# Tuning a minibinder against RsfS

The target is ribosomal silencing factor RsfS from Flavobacteriales.

Target sequence: MNPITPPPTEALTQAIVEGLDSLKAHDIVSLDLRPLTHAIASTFVIASGTSRTQVEALARSVEATTTTTLNERPWGVHGLRGGEWVILDYSDVVVHIFHDESRAHYALEELWGDAPAQHHKAQENA

Starting binder: SLETVRRLIATAAEVVRENPGKSHAELWRLYLKRLRARGVDIDNEPVVYLIFRIVKHPVQAAAQ

All structures here are predicted, and every binding verdict is computed from their interfaces rather than measured.

## Round 1: N44Q, E45K, R53S, Q60E

In this model, these swaps appear to leave the binder far worse at binding, so the starting design remains the reference. There, binder Arg53 forms a salt bridge with target Asp89 and hydrogen bonds to the backbone of target Ile40 and Ser91. Binder Asn44 bonds to target Tyr106, and binder Glu45 to the backbone of target Gly79. The variant cannot be placed reliably, and no single swap can be blamed.

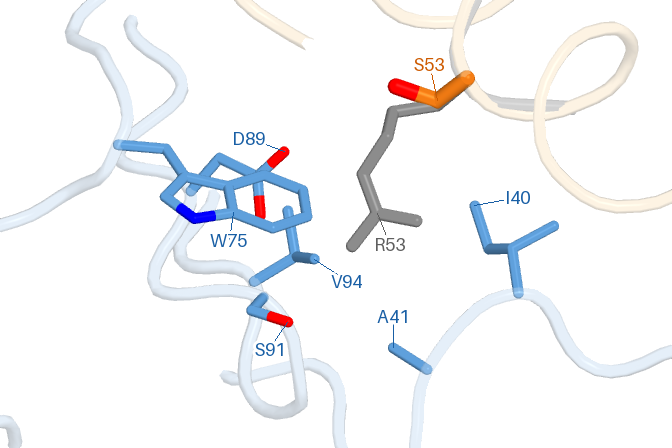
R53S laid onto the reference pose near target Ile40, Asp89 and Ser91, with the old side chain gray, the new one orange and target residues blue. Dashes in these pictures mark polar contacts in a single prediction; only those that persist from model to model count as bonds in the text.

## Round 2: N44E, I54L, H57N, Q60D

According to the prediction, this variant binds worse than the reference and is dropped. The new Glu44 still bonds to target Tyr106, Leu54 still rests on target Ile40, and Asn57 only grazes the target, as histidine did. Binder Glu45 loses its bond to target Gly79, but these small differences don't clearly explain the decline.

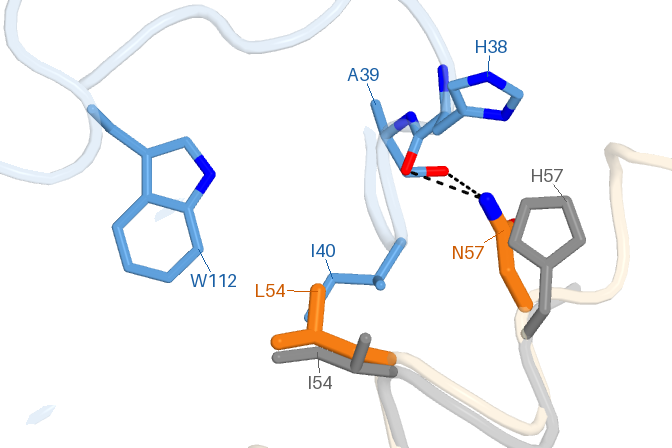
H57N and I54L beside target His38, Ala39, Ile40 and Trp112.

## Round 3: W28Y, V47E, Y49L, R53K

This variant's predicted affinity falls sharply. In the reference, binder Trp28 leans on target His78, while binder Tyr49 lies against target His78, Ile87 and Asp89, hydrogen bonding to the last. Leucine lacks that hydroxyl, and lysine keeps arginine's charge without its broad bonding group. Either could contribute, but there is no trustworthy complex to inspect.

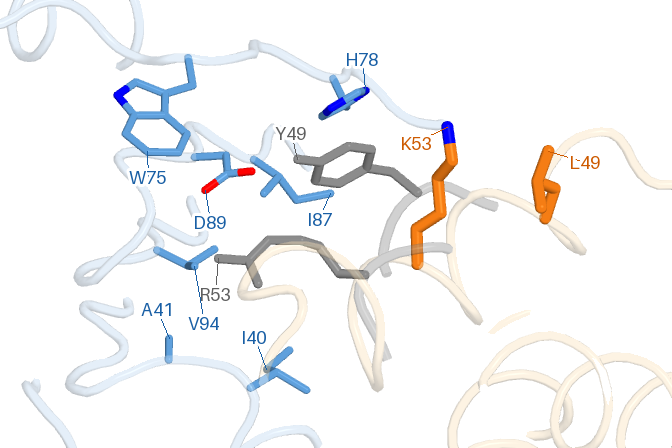
R53K and Y49L near target Ile40, His78, Ile87 and Asp89.

## Round 4: P46L

Following P46L, the modelled complex shows severely impaired binding. Binder Pro46, near the start of helix 3, nestles against target Gly79, Trp85 and Ile87. With leucine, no convincing binding mode emerges. Proline is compact and suits a helix's first turn, so a longer side chain probably spoils a close fit.

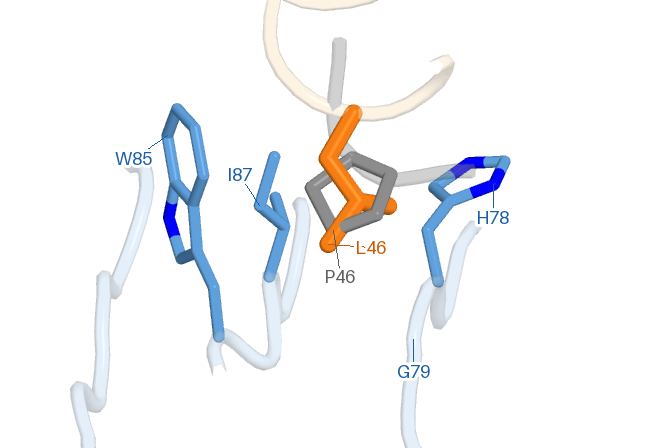
P46L beside target Gly79, Trp85 and Ile87.

## Round 5: R53S

Looking at R53S alone, the computed verdict is strongly unfavorable. Serine is too short to span target Asp89 and the backbone of target Ile40 and Ser91, and it has no charge for the salt bridge. The binder's placement becomes uncertain, suggesting that Arg53 is an anchor. This swap alone could account for round 1.

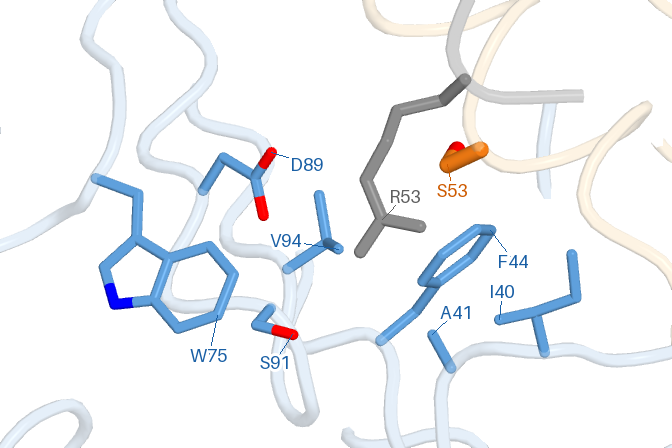
R53S near target Ile40, Phe44, Asp89 and Ser91.

## Round 6: H24N, W28F, E45K, R53S

In this model, the combination appears to make a much poorer binder. It alters binder His24 and Trp28, which reach from helix 2 to target Trp75 and His78 respectively, and yields no dependable pose. Since R53S is so damaging alone, we learn little about its companions.

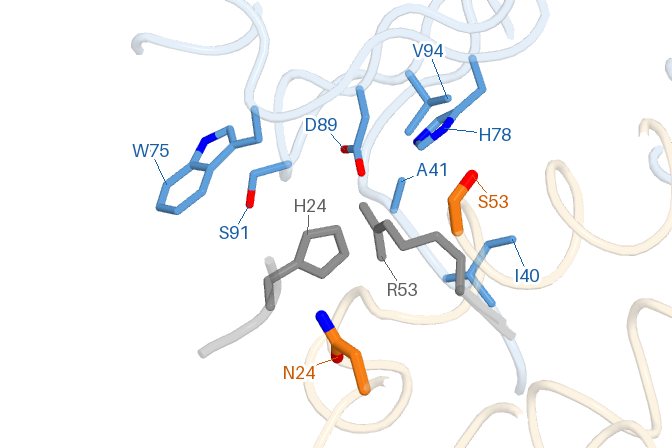
R53S and H24N near target Ile40, Trp75 and Asp89.

## Round 7: A62L

The prediction has A62L binding better, and it becomes the reference. Binder Ala62, near the end of helix 3, only brushes target His38, and leucine makes no lasting contact. Elsewhere, binder Glu45 gives up its bond to target Gly79 and now engages target His78. The effect may be indirect, since the contacts at position 62 don't explain it.

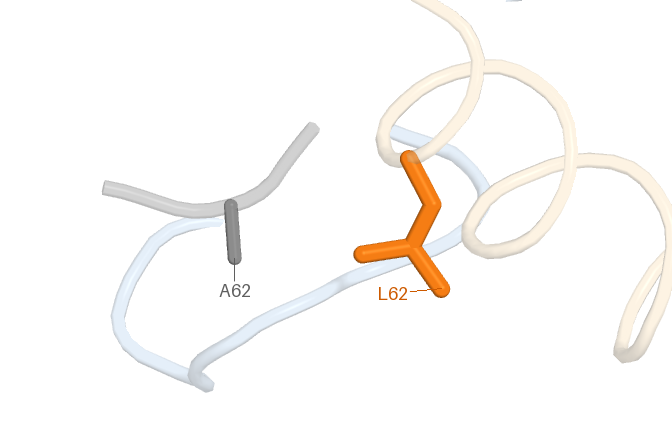
A62L with the old binder laid onto the new pose and no target residue close enough to draw.

## Round 8: H57R

The H57R variant's predicted affinity decreases, so histidine stays. Binder His57 sits against target His38; arginine keeps that contact and adds a hydrogen bond to the same residue. An extra bond is no guarantee of improvement, and the contacts leave this loss unexplained.

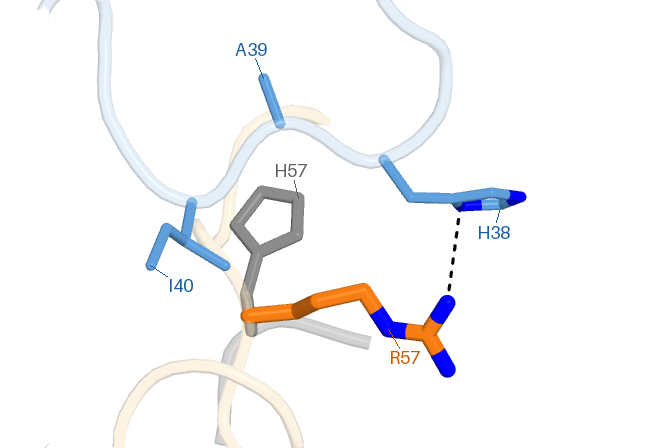
H57R beside target His38, Ala39 and Ile40.

## Round 9: E45Q, P46D, V47R, Y49L

Following these swaps, modelled binding is badly impaired, with no reliable pose. Binder Pro46 and Val47 both touch target Trp85 in the reference. Putting charges against that aromatic surface is probably costly, as is removing the Tyr49 hydroxyl that bonds to target Asp89, though the effects can't be separated.

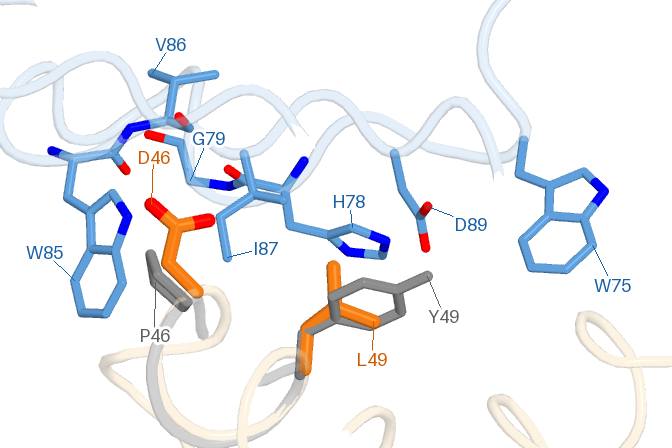
P46D and Y49L laid onto the reference pose near target Trp85, Ile87 and Asp89.

## Round 10: Y31H

For Y31H, the computed verdict is neutral, and the reference keeps tyrosine. Neither side chain at this helix 2 position makes sustained contact with the target, which fits the lack of a clear effect.

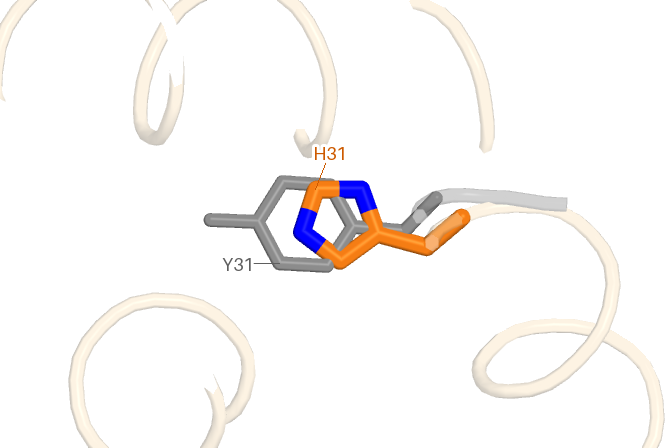
Y31H, with no target residue near enough to show.

## Round 11: H24I

In this model, H24I appears to leave the binder far worse at binding. Isoleucine still meets target Trp75, which binder Tyr49 now touches too, while binder Glu45 leaves target His78 for the backbone of target Gly79. Perhaps histidine's flat ring suits the tryptophan better, and a branched replacement nudges the neighboring contacts.

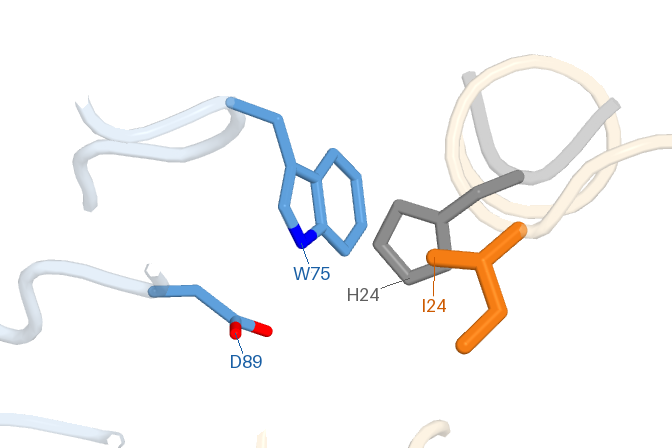
H24I beside target Trp75 and Asp89.

## Round 12: N44S, V47I, Y49E, L50A

According to the prediction, this variant binds far worse than the reference. Binder Leu50 normally lies against target Trp85 and Trp112, a surface alanine would struggle to cover. Y49E also puts a negative charge near target Asp89. Both are plausible causes, but neither is isolated and the variant's pose is uncertain.

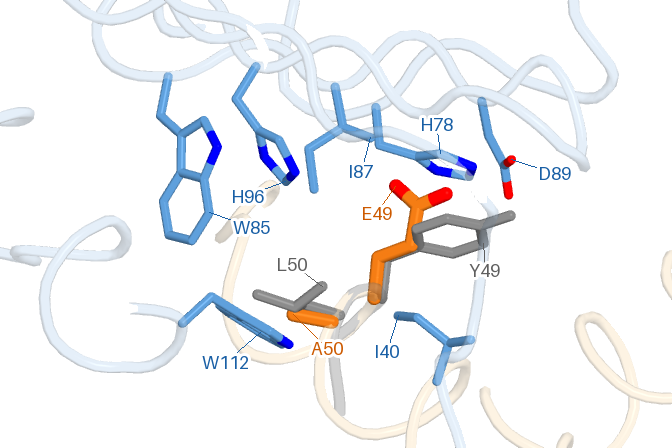
L50A and Y49E laid onto the reference pose near target Trp85, Asp89 and Trp112.

## Round 13: W28V, N44Q, E45Y, P46I

This variant's computed affinity drops steeply, and no credible complex forms. The swaps replace binder Trp28 and Glu45, both partners of target His78, and put a branched side chain in place of the snug Pro46. That echoes round 4, although any of the swaps could contribute.

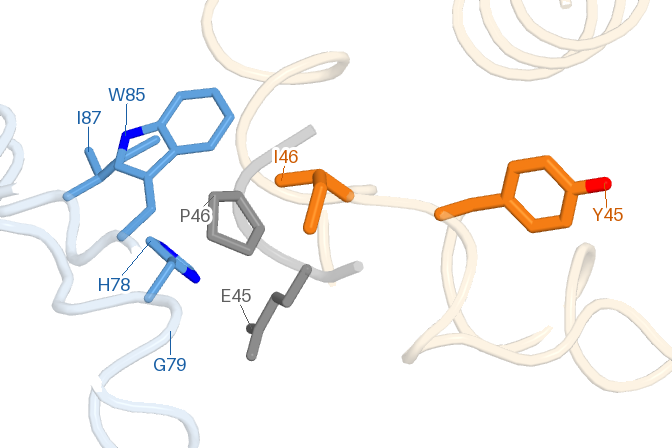
E45Y and P46I laid onto the reference pose near target His78, Gly79, Trp85 and Ile87.

## Round 14: H24I, E45T, Y49T, R53Y

With these swaps, the modelled complex shows greatly weakened binding and no settled arrangement. Target Asp89 loses both its partners, binder Tyr49 and Arg53: threonine is probably too short to substitute, and tyrosine brings no positive charge. H24I is also harmful on its own.

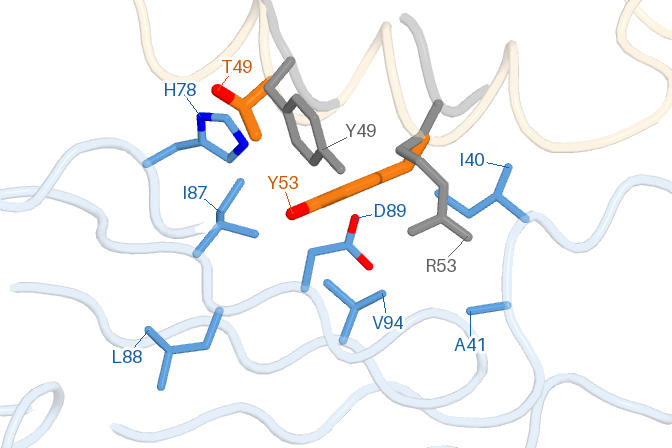
R53Y and Y49T near target Ile40, His78, Ile87 and Asp89.

## Round 15: Y49H

Looking at Y49H, the predicted verdict is heavily unfavorable, and the binder can no longer be positioned with confidence. Histidine is aromatic and can hydrogen bond, but it is shorter than tyrosine. The site seems to need tyrosine's reach to cover target His78 and Ile87 while bonding to target Asp89.

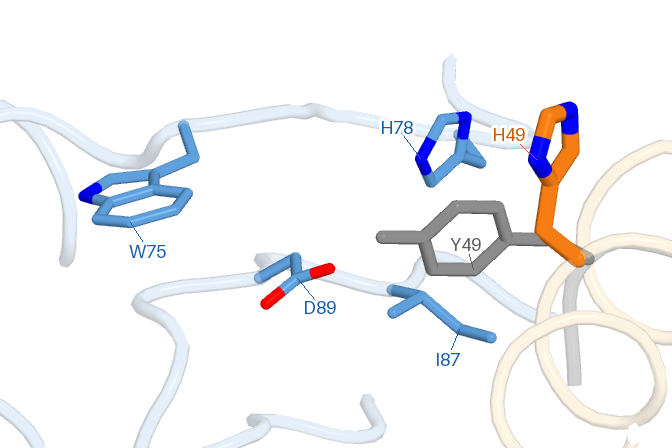
Y49H beside target Trp75, His78, Ile87 and Asp89.

## Round 16: E45R

In this model, E45R appears to weaken binding. Binder Glu45 rests against target His78 and hydrogen bonds to it, whereas arginine finds no stable partner. A carboxylate probably complements that histidine better than a long, positive side chain does.

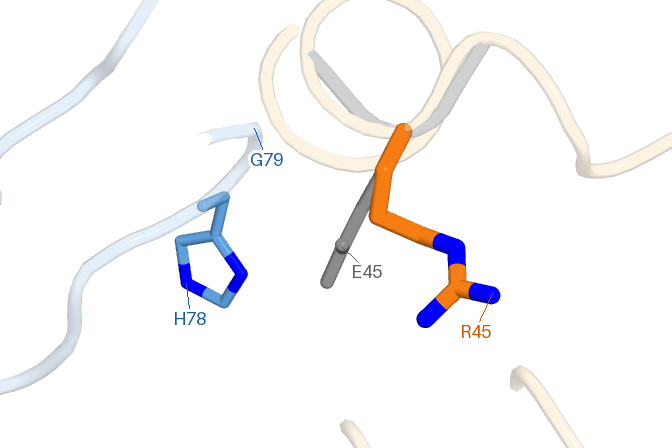
E45R beside target His78 and Gly79.

## Round 17: V47F

According to the prediction, V47F binds better, so it joins A62L in the reference. Both valine and phenylalanine contact target Trp85 from helix 3. The partner is unchanged, but the larger aromatic side chain plausibly covers the tryptophan more fully.

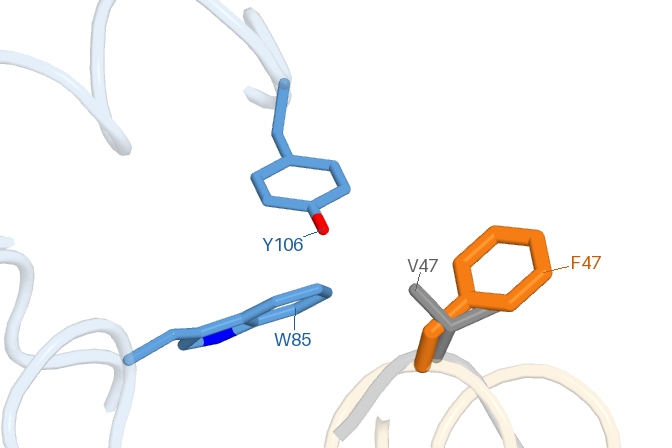
V47F beside target Trp85 and Tyr106.

## Round 18: H57R

On the Phe47 background, the H57R variant's predicted affinity decreases sharply, and it is dropped. Arginine preserves histidine's contacts with target His38 and Ile40 and adds a bond to the backbone of target His38. Again, the contacts offer no explanation for the loss.

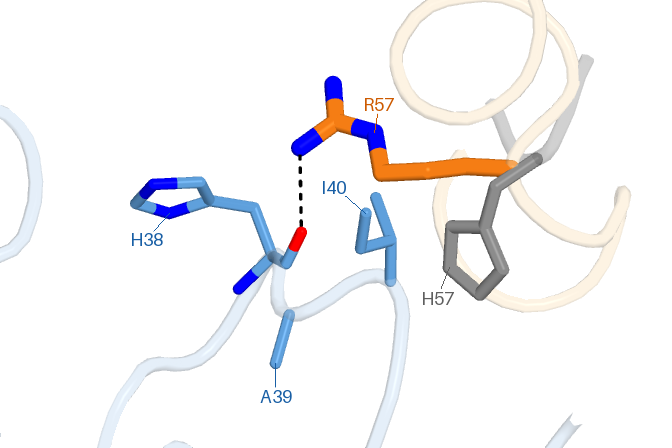
H57R near target His38, Ala39 and Ile40.

## Round 19: L2S, V40I, H57R, P58V

Following these swaps, the modelled complex shows improved binding, and all are kept. Binder Arg57 still lies against target His38 and Ile40 but now bonds to the backbone of target Ala39, while binder Leu50 loses contact with target Leu108. Binder positions 2, 40 and 58 make no persistent target contact before or after.

Since H57R alone hurts twice, context evidently matters. Replacing the neighboring Pro58 might let helix 3 present arginine differently, but no variant isolates that.

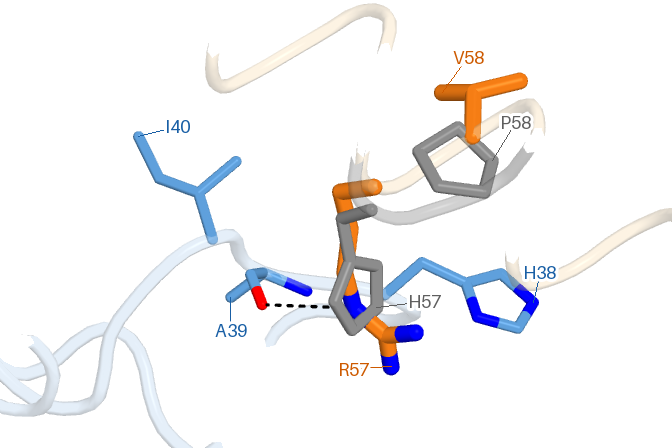
H57R and P58V near target His38, Ala39 and Ile40.

## What RsfS wants from a binder

The best design comes from round 19, carries L2S, V40I, V47F, H57R, P58V and A62L, and is predicted to bind far better than the start.

Final binder: SSETVRRLIATAAEVVRENPGKSHAELWRLYLKRLRARGIDIDNEPFVYLIFRIVKRVVQALAQ

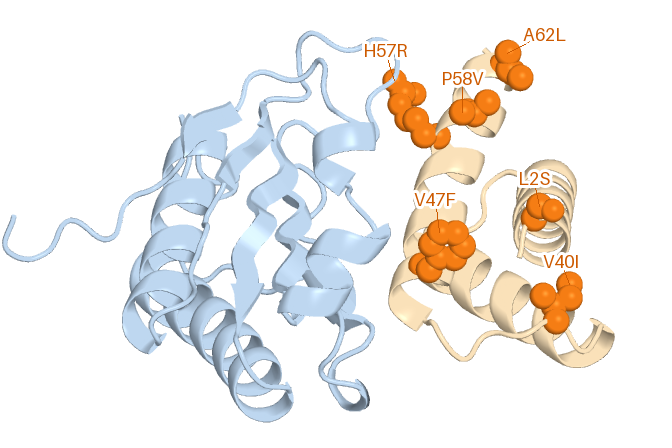
The final complex, with the target pale blue, the binder pale orange and side chains that differ from the start as orange spheres.

The predictions favor an interface carried by binder helix 3, with compact Pro46 against target Gly79, Trp85 and Ile87, and the binder's Tyr49 hydroxyl and Arg53 charge meeting target Asp89. Hydrophobic binder residues Phe47, Leu50 and Ile54 together cover target Trp85, Trp112 and Ile40, with phenylalanine preferred over valine at 47.

Around that core, the models favor the ring of binder His24 on target Trp75 and acidic binder Glu45 at target His78. Binder Trp28 and Asn44 keep their contacts with target His78 and Tyr106, though neither is tested alone.

They disfavor extra bulk at binder position 46, shorter side chains at 49 or 53, isoleucine at 24 and charge reversal at 45. Arginine at 57 is favored only as part of the round 19 combination.